# Mutating an antibody Fv against a cupin protein

Our target is a cupin domain-containing protein from Pseudomonadota, or possibly one domain of it.

The target sequence: MNHVFQLGIQDALAKLPGPDPDNRHYEILFQRGTAELLVYAPKGTDEQEIHDRDEFYFITQGSGKFFDGEKVTEVGAGCALFVAAGVEHRFLDFSDDLSMWVVFYGPVGGERGTTSP

The starting Fv, numbered sequentially along each chain: VH: DVQLQESGPSLVKPSQTLSLTCSVTGDPKGSDRESWIRKFPGNRLEYMGYVNYGGSTGYNPSLKSRISITRDTSKNQYYLDLNSVTTEDTATYYCANGVGHYWGQGTLVTVSA VL: DIVLTQSPATLSVTPGNSVSLSCRASQSVYALFHWYQQKSHESPRLLIKYVSQRPSGIPSRFSGSGSGTDFTLSINSVETEDFGMYFCQQRLSRRSTFGGGTKLEIK

In silico complex, binder last:
């Protein structure tokens, strides 16, 4: 329906193309207002750039390490992560099957430029 | 374009506090971390520390008791205070944003009686 | 402290030849490792990020490799504009550190 979206992680992963010339393994699955839902399954190295909107990661499979700009922690299936716009972050030393949902939302620059009471 | 500009005194006497300001113009695309780096005579670089958007800081342990880095997000400005300076603090001071994409042009600060 | 040891301290090269610069970390820094170039009277420029990623605008003759503790910057067919200082940096911890630098100069 126009106001309902449902997709399982395996069906989302099946939408990913083979190796991308840009070495990016993501697909935008759903957009509404500022919100974007993606599937992401990095291969080899996490080559993402610093992004300009707030985002959540919800790890669905695999394991690895996550750099949050200050420290490295272990992450795996069932982990939820939040990264504010502009924060340096990166998945490291991760398994070949690492995959996740990604949600971007909110204004460019994140909430820091749009503070409200 | 994003530009960073250091400002402050070029000459500071020993035992005083060195205070510098970094002013940012343009939109750094939400970059969270602002850092101070200095280059000594002889081309050695030293990472001094950072402040993030929320005000959390991380300092080089060798400077921990003397350094303070703060920000004013409403002015898009970042500040370095280095207490109790000696001639060994003579260096070119840089502010930098993000993963080092944007650097100021640097300001030479000489510590001399 | 994570110590980065760059070698050699000075590297003399004839333009057109290729060179490699080395940086070794005292402990693993994962891929949280960057290279900077600084020419005379200029601010440092990010040359290679996260070991091997070349930012936009950096010529393809620059490449990076390595992992964990051993890292290499390669410059294929050095040009006269490439002479200057090269620094490595780790950003694993609050105590981010730089290597001592390698001066690339004309032979």
């Amino acid at each position: 329906m126009n106001h309902v979206f449902q997709l399982g992680i395996q069906d989302a992963l099946a939408k990913l193309p083979g190796p991308d010339p840009d070495n990016r393994h993501y697909e935008i699955l759903f957009q509404r207002g500022t919100a974007e839902l993606l599937v992401y399954a990095p291969k080899g190295t996490d080559e993402q750039e610093i992004h300009d909107r707030d985002e959540f990661y919800f790890i669905t499979q695999g394991s690895g390490k996550f750099f949050d700009g200050e420290k490295v922690t272990e992450v795996g299936a069932g982990c939820a992560l939040f990264v504010a716009a502009g924060v340096e972050h990166r998945f490291l030393d991760f398994s070949d099957d690492l995959s996740m949902w990604v949600v971007f939302y909110g204004p460019v620059g994140g909430e820091r430029g749009t503070t409200s009471p | 374009d994003v530009q960073l500009q250091e400002s402050g005194p070029s000459l500071v006497k020993p035992s005083q506090t060195l205070s510098l300001t970094c002013s940012v113009t343009g939109d750094p695309k939400g970059s969270d971390r602002e850092s101070w780096i200095r280059k000594f005579p002889g081309n050695r670089l030293e990472y001094m520390g950072y402040v993030n958007y929320g005000g959390s800081t991380g300092y080089n342990p060798s400077l921990k008791s003397r350094i303070s880095i703060t920000r004013d997000t409403s002015k898009n400005q970042y500040y370095l205070d280095l207490n109790s300076v000696t001639t060994e603090d003579t260096a070119t001071y840089y502010c930098a944003n993000g993963v080092g994409h944007y650097w100021g042009q640097g300001t030479l600060v000489t510590v001399s009686a | 402290d994570i110590v980065l040891t760059q070698s050699p301290a000075t590297l003399s090269v004839t333009p057109g030849n290729s060179v490699s610069l080395s940086c070794r970390a005292s402990q693993s820094v994962y891929a949280l490792f960057h290279w900077y170039q600084q020419k005379s009277h200029e601010s440092p420029r990010l040359l290679i990020k996260y070991v091997s990623q070349r930012p936009s605008g950096i010529p393809s003759r620059f490449s990076g490799s390595g992992s964990g503790t051993d890292f290499t910057l390669s410059i294929n067919s050095v040009e006269t504009e490439d002479f200057g200082m090269y620094f490595c940096q780790q950003r694993l911890s609050r105590r981010s550190t730089f290597g001592g630098g390698t001066k690339l100069e004309i032979k």

Every structure and outcome here is computed, and no affinity has been measured.

## Heavy lysine 29 to histidine and glycine 30 to glutamine; light lysine 49 to serine and tyrosine 50 to glutamine

In CDR-H1, Lys29 grazes target Asp52 and Arg112, and Gly30's backbone hydrogen-bonds to that arginine. Light framework Lys49 forms a salt bridge with target Glu49. Tyr50, in CDR-L2, hydrogen-bonds to target Glu88 and rests against it and Arg90.

Provided these mutations are present, the binder's predicted hold loosens sharply. No reliable pose emerges, perhaps because a charge pair and an aromatic contact disappear together.

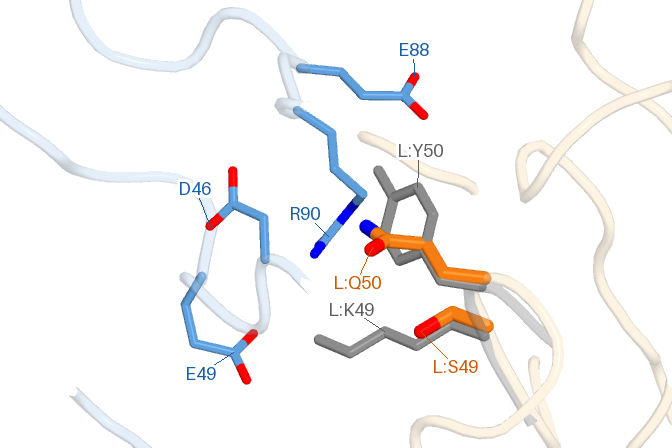
Light tyrosine 50 to glutamine and lysine 49 to serine near target Glu49, Glu88 and Arg90, with old side chains gray, new ones orange and target residues blue. These views use one predicted model apiece and draw its polar contacts as dashes; only those that persist from model to model count as bonds in the text.

## Heavy glycine 30 to asparagine; light glutamine 53 to glutamate, leucine 92 to valine and arginine 94 to lysine

Heavy Gly30 has that bond to target Arg112, and light Gln53 lies against target Glu47. In CDR-L3, Leu92 and Arg94 only brush the region around target Glu70.

With these mutations, the modelled association seems to improve, making this the best design so far. Asn30 has no stable contact, Val92 remains peripheral, and Lys94 settles against target Glu70. Glu53 gains a salt bridge to target Arg90, which may outweigh repulsion from Glu47.

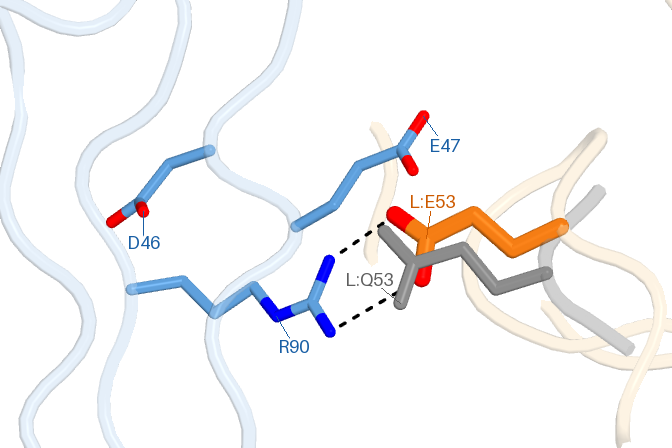
Light glutamine 53 to glutamate beside target Glu47 and Arg90.

## Light leucine 32 to histidine and lysine 94 to leucine

Leu32, in CDR-L1, nestles against Phe67 and Leu92 on the target's strands. Lys94 touches target Glu70.

Here's the takeaway: predicted binding deteriorates greatly, with no dependable pose. We may have mismatched both sites, putting a polar ring on a hydrophobic patch and a hydrocarbon beside an acid.

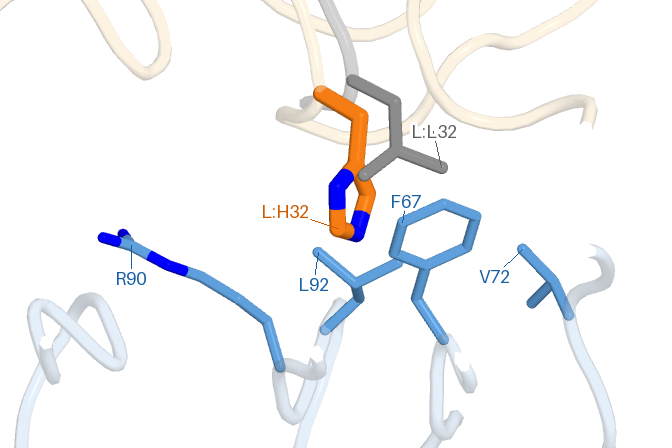
Light leucine 32 to histidine near target Phe67 and Leu92.

## Light tyrosine 30 to threonine and leucine 32 to tryptophan

Tyr30 covers target Lys65, Val72 and Leu92, next door to Leu32's patch.

In summary, the prediction is a major setback, and the pose is uncertain. Threonine probably covers too little surface, while tryptophan may need too much room.

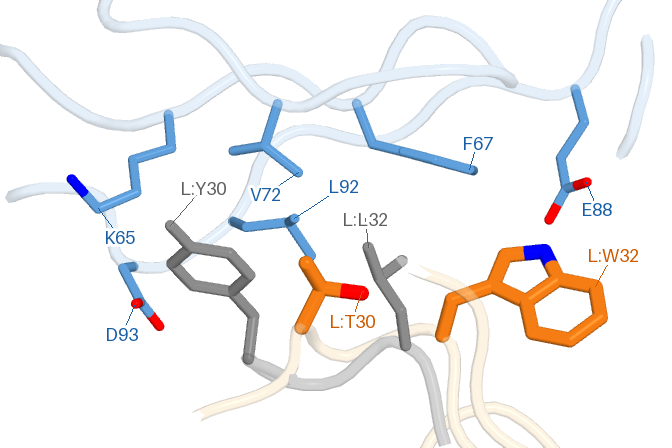
Light tyrosine 30 to threonine and leucine 32 to tryptophan near target Lys65, Phe67, Val72 and Leu92.

## Light tyrosine 30 to phenylalanine, alanine 31 to phenylalanine, leucine 32 to isoleucine and tyrosine 50 to arginine

Positions 30 to 32 all meet target Leu92, Ala31 only faintly. Tyr50 engages target Glu88 and Arg90.

These mutations render the binder far less potent at binding in the model, leaving no credible pose. Phe31 might crowd the patch, or Arg50 might repel target Arg90.

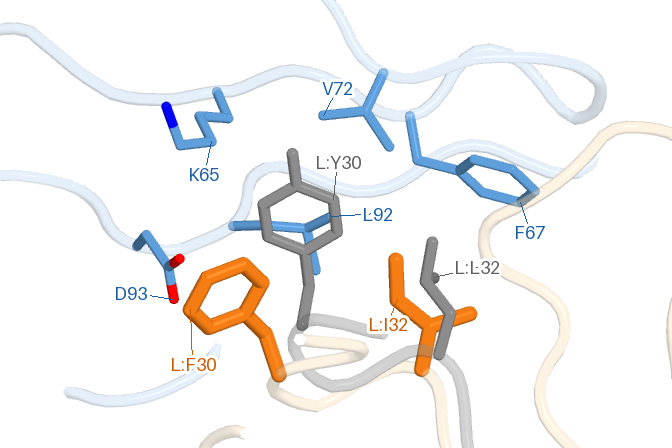
Light tyrosine 30 to phenylalanine and leucine 32 to isoleucine near target Phe67, Val72 and Leu92.

## Heavy aspartate 32 to glutamine and valine 99 to aspartate; light valine 92 to glutamate

Heavy Asp32 sits near the like charge of target Glu88, which Val99 in CDR-H3 touches. Light Val92 skims target Phe67, Glu70 and Lys71.

This variant should, by prediction, bind much less tightly than the best design so far. Its placement is unresolved, but we can suspect the new acids, introduced near target Glu88 and Glu70.

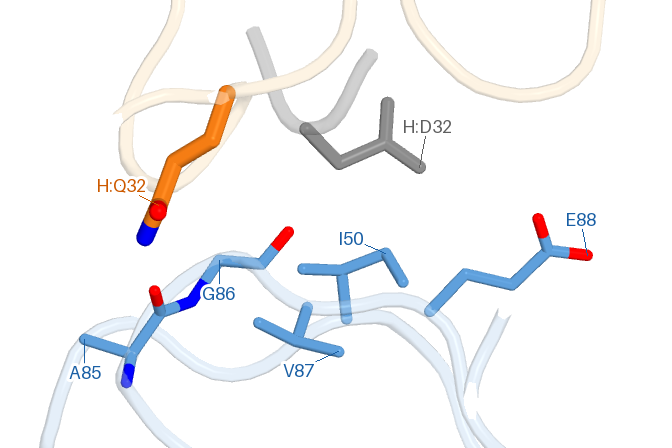
Heavy aspartate 32 to glutamine near target Gly86, Val87 and Glu88.

## Heavy aspartate 32 to tyrosine, tyrosine 53 to arginine and histidine 101 to glycine

Asp32 is again the acid near target Glu88. Tyr53 in CDR-H2 and His101 in CDR-H3 currently make no lasting contact.

Provided these mutations are present, the predicted grip stays about the same, so we don't keep them. Tyr32 lies against target Gly86 and Val87, Arg53 hydrogen-bonds to the backbone of target Ala85, and Gly101 stays clear. Heavy Arg33 also gains a salt bridge to target Glu70. The contacts don't explain why nothing improves.

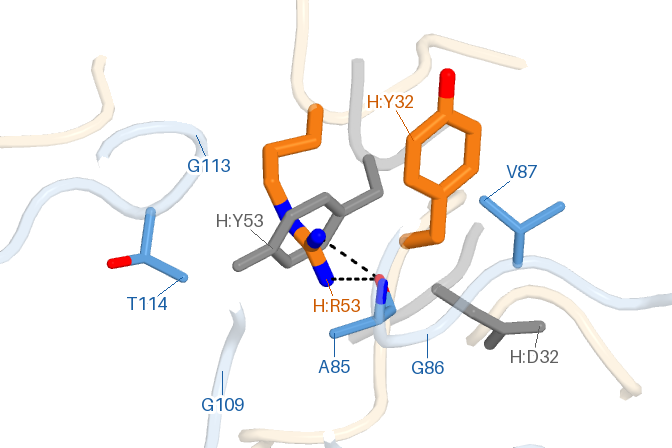
Heavy tyrosine 53 to arginine and aspartate 32 to tyrosine beside target Ala85, Gly86 and Val87.

## Light leucine 32 to tyrosine, tyrosine 50 to glutamine, glutamate 53 to lysine and arginine 91 to serine

Leu32 occupies the target's hydrophobic patch. Tyr50 and Arg91 both bond to target Glu88, while Glu53 pairs with target Arg90.

With these mutations, the computed association seems to deteriorate badly, and no convincing pose remains. Giving up the residues behind both salt bridges is a plausible cause.

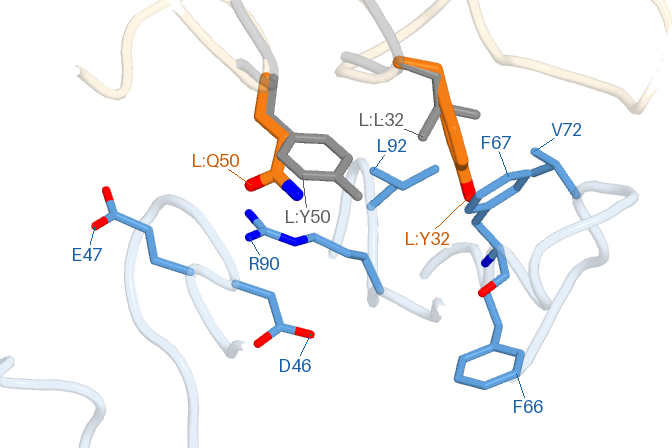
Light leucine 32 to tyrosine and tyrosine 50 to glutamine near target Phe67, Arg90 and Leu92.

## Heavy glycine 55 to threonine and serine 56 to lysine; light tyrosine 30 to glutamine

In CDR-H2, Gly55 has no consistent contact and Ser56 grazes target Glu70. Light Tyr30 spans target Lys65, Val72 and Leu92.

The takeaway here: predicted binding drops steeply, without a trustworthy pose. I suspect the lost aromatic ring, although replacing glycine could also strain the heavy loop.

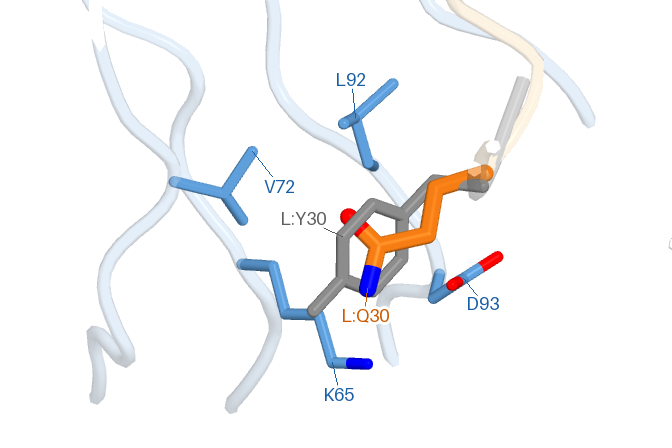
Light tyrosine 30 to glutamine near target Lys65, Val72 and Leu92.

## Light tyrosine 50 to glycine and arginine 91 to lysine

Both residues hold target Glu88, by hydrogen bond and salt bridge respectively.

Summing up the prediction: a large setback, with no settled pose. Glycine removes the ring and its hydroxyl, and lysine, though still positive, may not reproduce arginine's geometry.

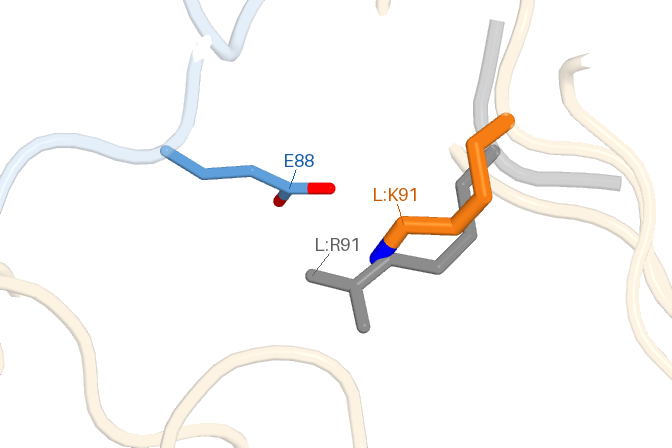
Light arginine 91 to lysine near target Glu88.

## Heavy tyrosine 53 to leucine; light tyrosine 50 to isoleucine

Heavy Tyr53 has no persistent partner, whereas light Tyr50 meets target Glu88 and Arg90.

This pair leaves the binder a far weaker predicted partner, with no reliable placement. Heavy position 53 has already accepted arginine, so suspicion falls on light Ile50, which cannot offer tyrosine's hydrogen bond or flat face.

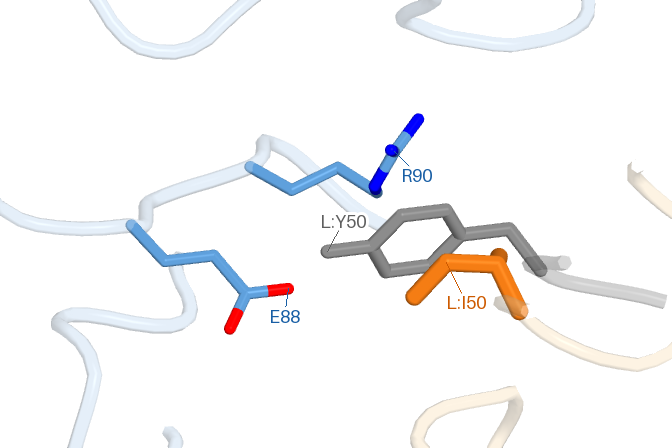
Light tyrosine 50 to isoleucine near target Glu88 and Arg90.

## Heavy aspartate 32 to tyrosine and valine 99 to proline; light tyrosine 30 to glutamate

Heavy Asp32 and Val99 sit by target Glu88, and light Tyr30 covers target Lys65, Val72 and Leu92.

We expect this variant to bind much less tightly than the best design so far, and its pose is undetermined. Heavy Tyr32 was tolerated earlier, which points toward the proline or the charge placed on a largely hydrophobic surface.

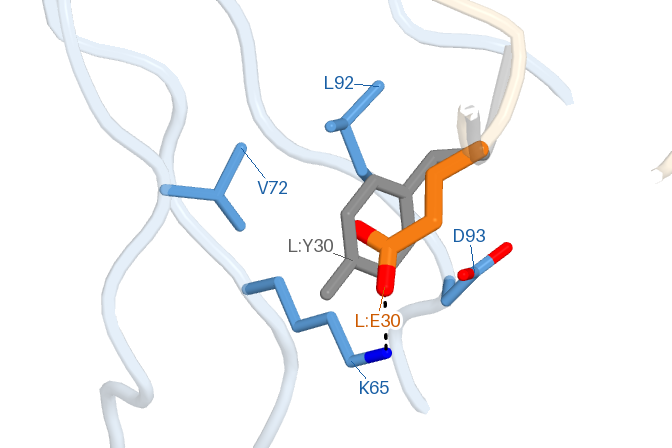
Light tyrosine 30 to glutamate near target Lys65, Val72 and Leu92.

## Heavy aspartate 32 to tyrosine and glycine 54 to aspartate; light leucine 32 to isoleucine

Heavy Asp32 neighbours target Glu88, Gly54 brushes target Ser116, and light Leu32 contacts target Phe67 and Leu92.

Provided these mutations are present, the predicted hold tightens, and we carry all three forward. Ile32 keeps leucine's partners, and Asp54 finds no stable one. Tyr32 trades a likely repulsion for packing against target Gly86 and Val87, while heavy Arg33 pairs with target Glu70. That may help, but the same contacts appeared earlier without a net gain.

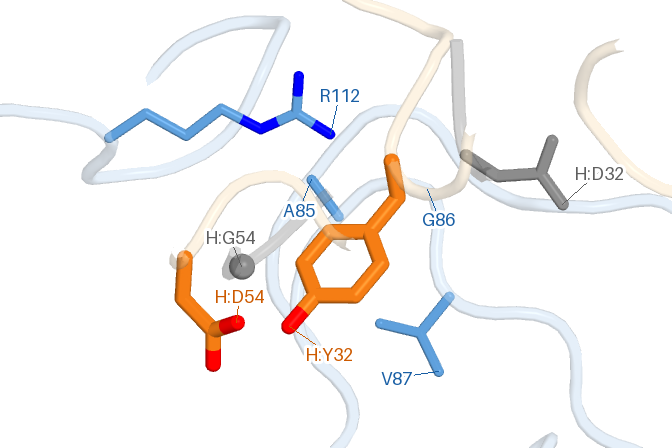
Heavy aspartate 32 to tyrosine and glycine 54 to aspartate, with target Gly86, Val87 and Arg112.

## Heavy asparagine 30 to phenylalanine, asparagine 52 to leucine and valine 99 to proline; light tyrosine 50 to leucine

Asn30 skims target Asp52, Gly86 and Arg112, and Asn52 skims target Glu70. Val99 leans on target Ile50 and Glu88, while light Tyr50 holds target Glu88 and Arg90.

With these mutations, the modelled association seems to fall apart, yielding no dependable pose. Losing light Tyr50 is again a likely contributor, though never tested alone.

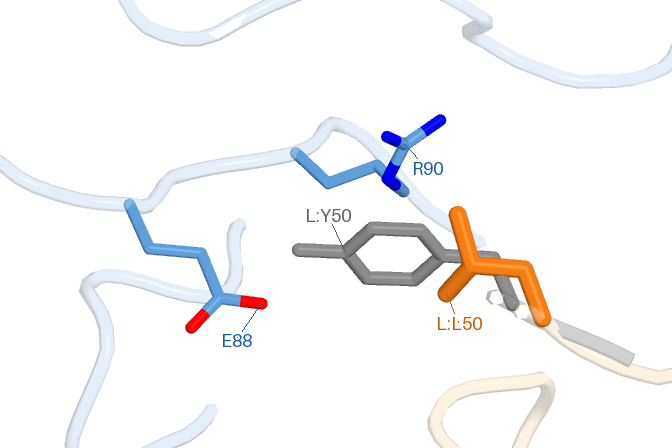
Light tyrosine 50 to leucine near target Glu88 and Arg90.

## Heavy arginine 33 to leucine, tyrosine 50 to isoleucine and tyrosine 53 to leucine; light isoleucine 32 to serine

Arg33 bonds to target Gly69's backbone and, like heavy Tyr50, to target Glu70. Tyr53 now rests on target Arg112, and light Ile32 occupies the hydrophobic patch.

Here's the takeaway: computed binding worsens dramatically, and the pose is unclear. Aliphatic side chains cannot make those polar bonds, and serine probably leaves the patch underfilled.

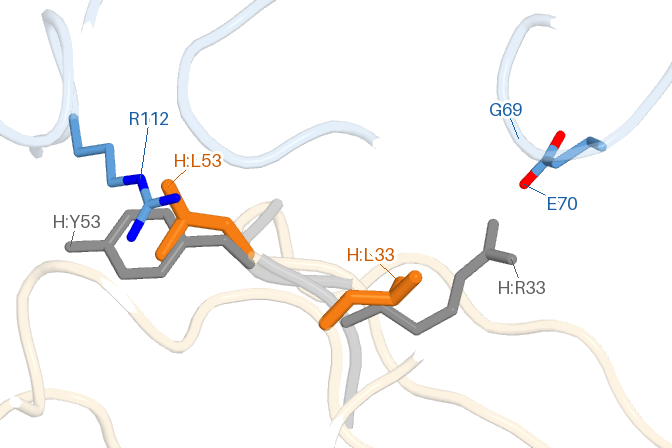
Heavy arginine 33 to leucine and tyrosine 53 to leucine near target Gly69, Glu70 and Arg112.

## Heavy tyrosine 32 to phenylalanine; light alanine 31 to isoleucine

Heavy Tyr32 lies along target Gly86 and Val87. Light Ala31 scarcely reaches target Leu92.

In summary, this is a predicted improvement, and it becomes the best design so far. Phe32 keeps the same partners, so the hydroxyl looks dispensable. Ile31 now presses against target Leu92, plausibly burying more hydrophobic surface. Elsewhere, light Lys49 is no longer close to target Arg90, though light Glu53 approaches target Glu49.

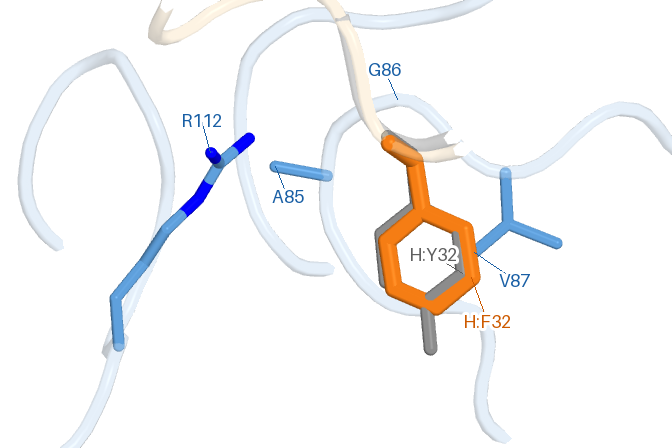
Heavy tyrosine 32 to phenylalanine beside target Gly86 and Val87.

## Heavy lysine 29 to serine, serine 31 to isoleucine and serine 56 to aspartate

Lys29 now makes a backbone hydrogen bond to target Arg112, which Ser31 grazes. Ser56 has no regular contact.

These mutations render the binder less potent in predicted binding, so we leave them behind. Ile31 gains packing against target Gly86 and Gly109, but Ser29 loses the hydrogen bond and Asp56 sits near target Glu70. The lost bond and the repulsion may outweigh the packing.

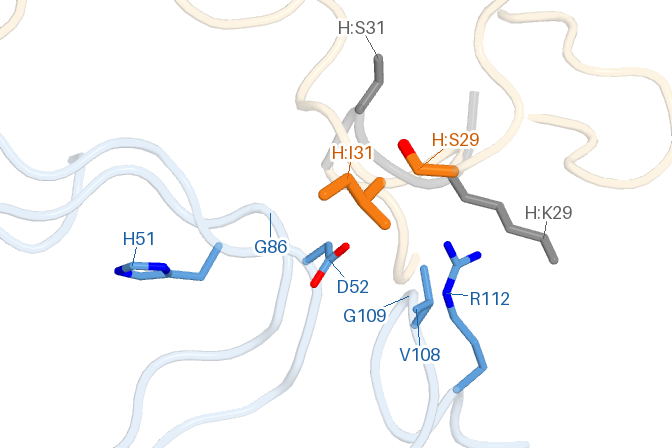
Heavy lysine 29 to serine and serine 31 to isoleucine near target Gly86, Gly109 and Arg112.

## Heavy valine 99 to proline; light serine 93 to threonine

Heavy Val99 sits against target Glu88, and light Ser93 just reaches target Glu70.

This variant is predicted to bind less tightly than the best design so far. Thr93 stays marginal, and Pro99 only brushes target Ile50 and Glu88. Heavy Phe32 shifts from target Val87 to Ile50, while light Lys94 gains a salt bridge to target Glu70. Proline may loosen the packing or reshape CDR-H3.

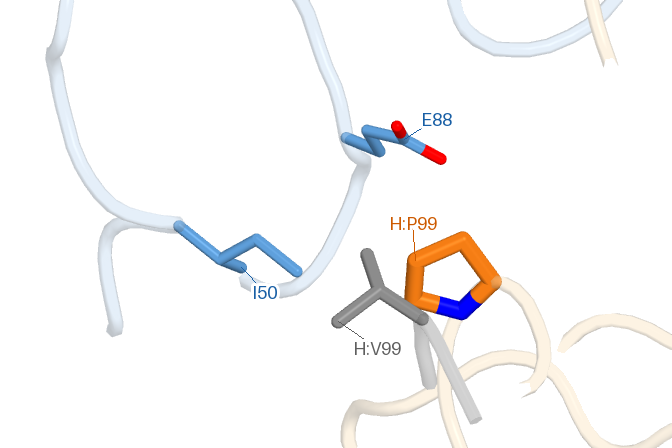
Heavy valine 99 to proline near target Ile50 and Glu88.

## What this target wants

The best design overall is the one that introduced heavy Phe32 and light Ile31. It also retains heavy Asn30 and Asp54 and light Ile32, Glu53, Val92 and Lys94. Its modelled interface is confident, and its predicted binding is far better than the start's.

Its sequence: VH: DVQLQESGPSLVKPSQTLSLTCSVTGDPKNSFRESWIRKFPGNRLEYMGYVNYDGSTGYNPSLKSRISITRDTSKNQYYLDLNSVTTEDTATYYCANGVGHYWGQGTLVTVSA VL: DIVLTQSPATLSVTPGNSVSLSCRASQSVYIIFHWYQQKSHESPRLLIKYVSERPSGIPSRFSGSGSGTDFTLSINSVETEDFGMYFCQQRVSKRSTFGGGTKLEIK

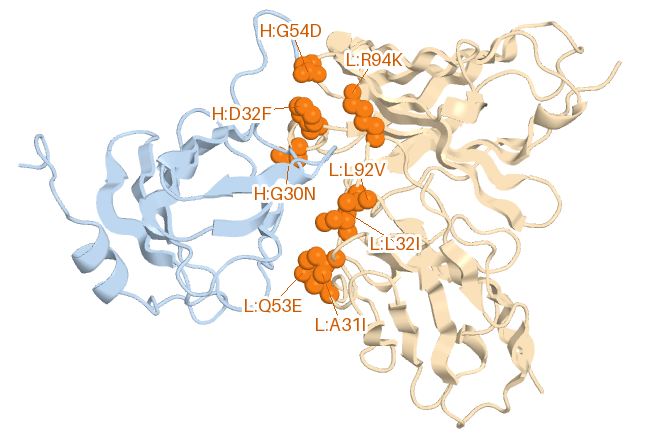
The whole complex, with the target pale blue, the binder pale orange and side chains that differ from the start as orange spheres.

Because mutations always came in groups, each preference is an inference. On the target's strands around Phe67, Val72 and Leu92, the predictions favor light Tyr30, isoleucine at light 31, and leucine or isoleucine at light 32. Around target Glu88 and Arg90, they favor light Tyr50, Arg91 and Glu53, with heavy Val99 alongside and light Lys49 pairing with target Glu49.

They also favor an aromatic ring at heavy 32 against target Gly86 and Val87, and polar partners for target Glu70: heavy Arg33, Tyr50 and Asn52, with light Lys94 beside them. Heavy Lys29's backbone and Tyr53 meet target Arg112.

The predictions argue against replacing light Tyr30 or Tyr50, putting polar or bulky residues at light 32, using proline at heavy 99, and adding acids beside target Glu70 or Glu88.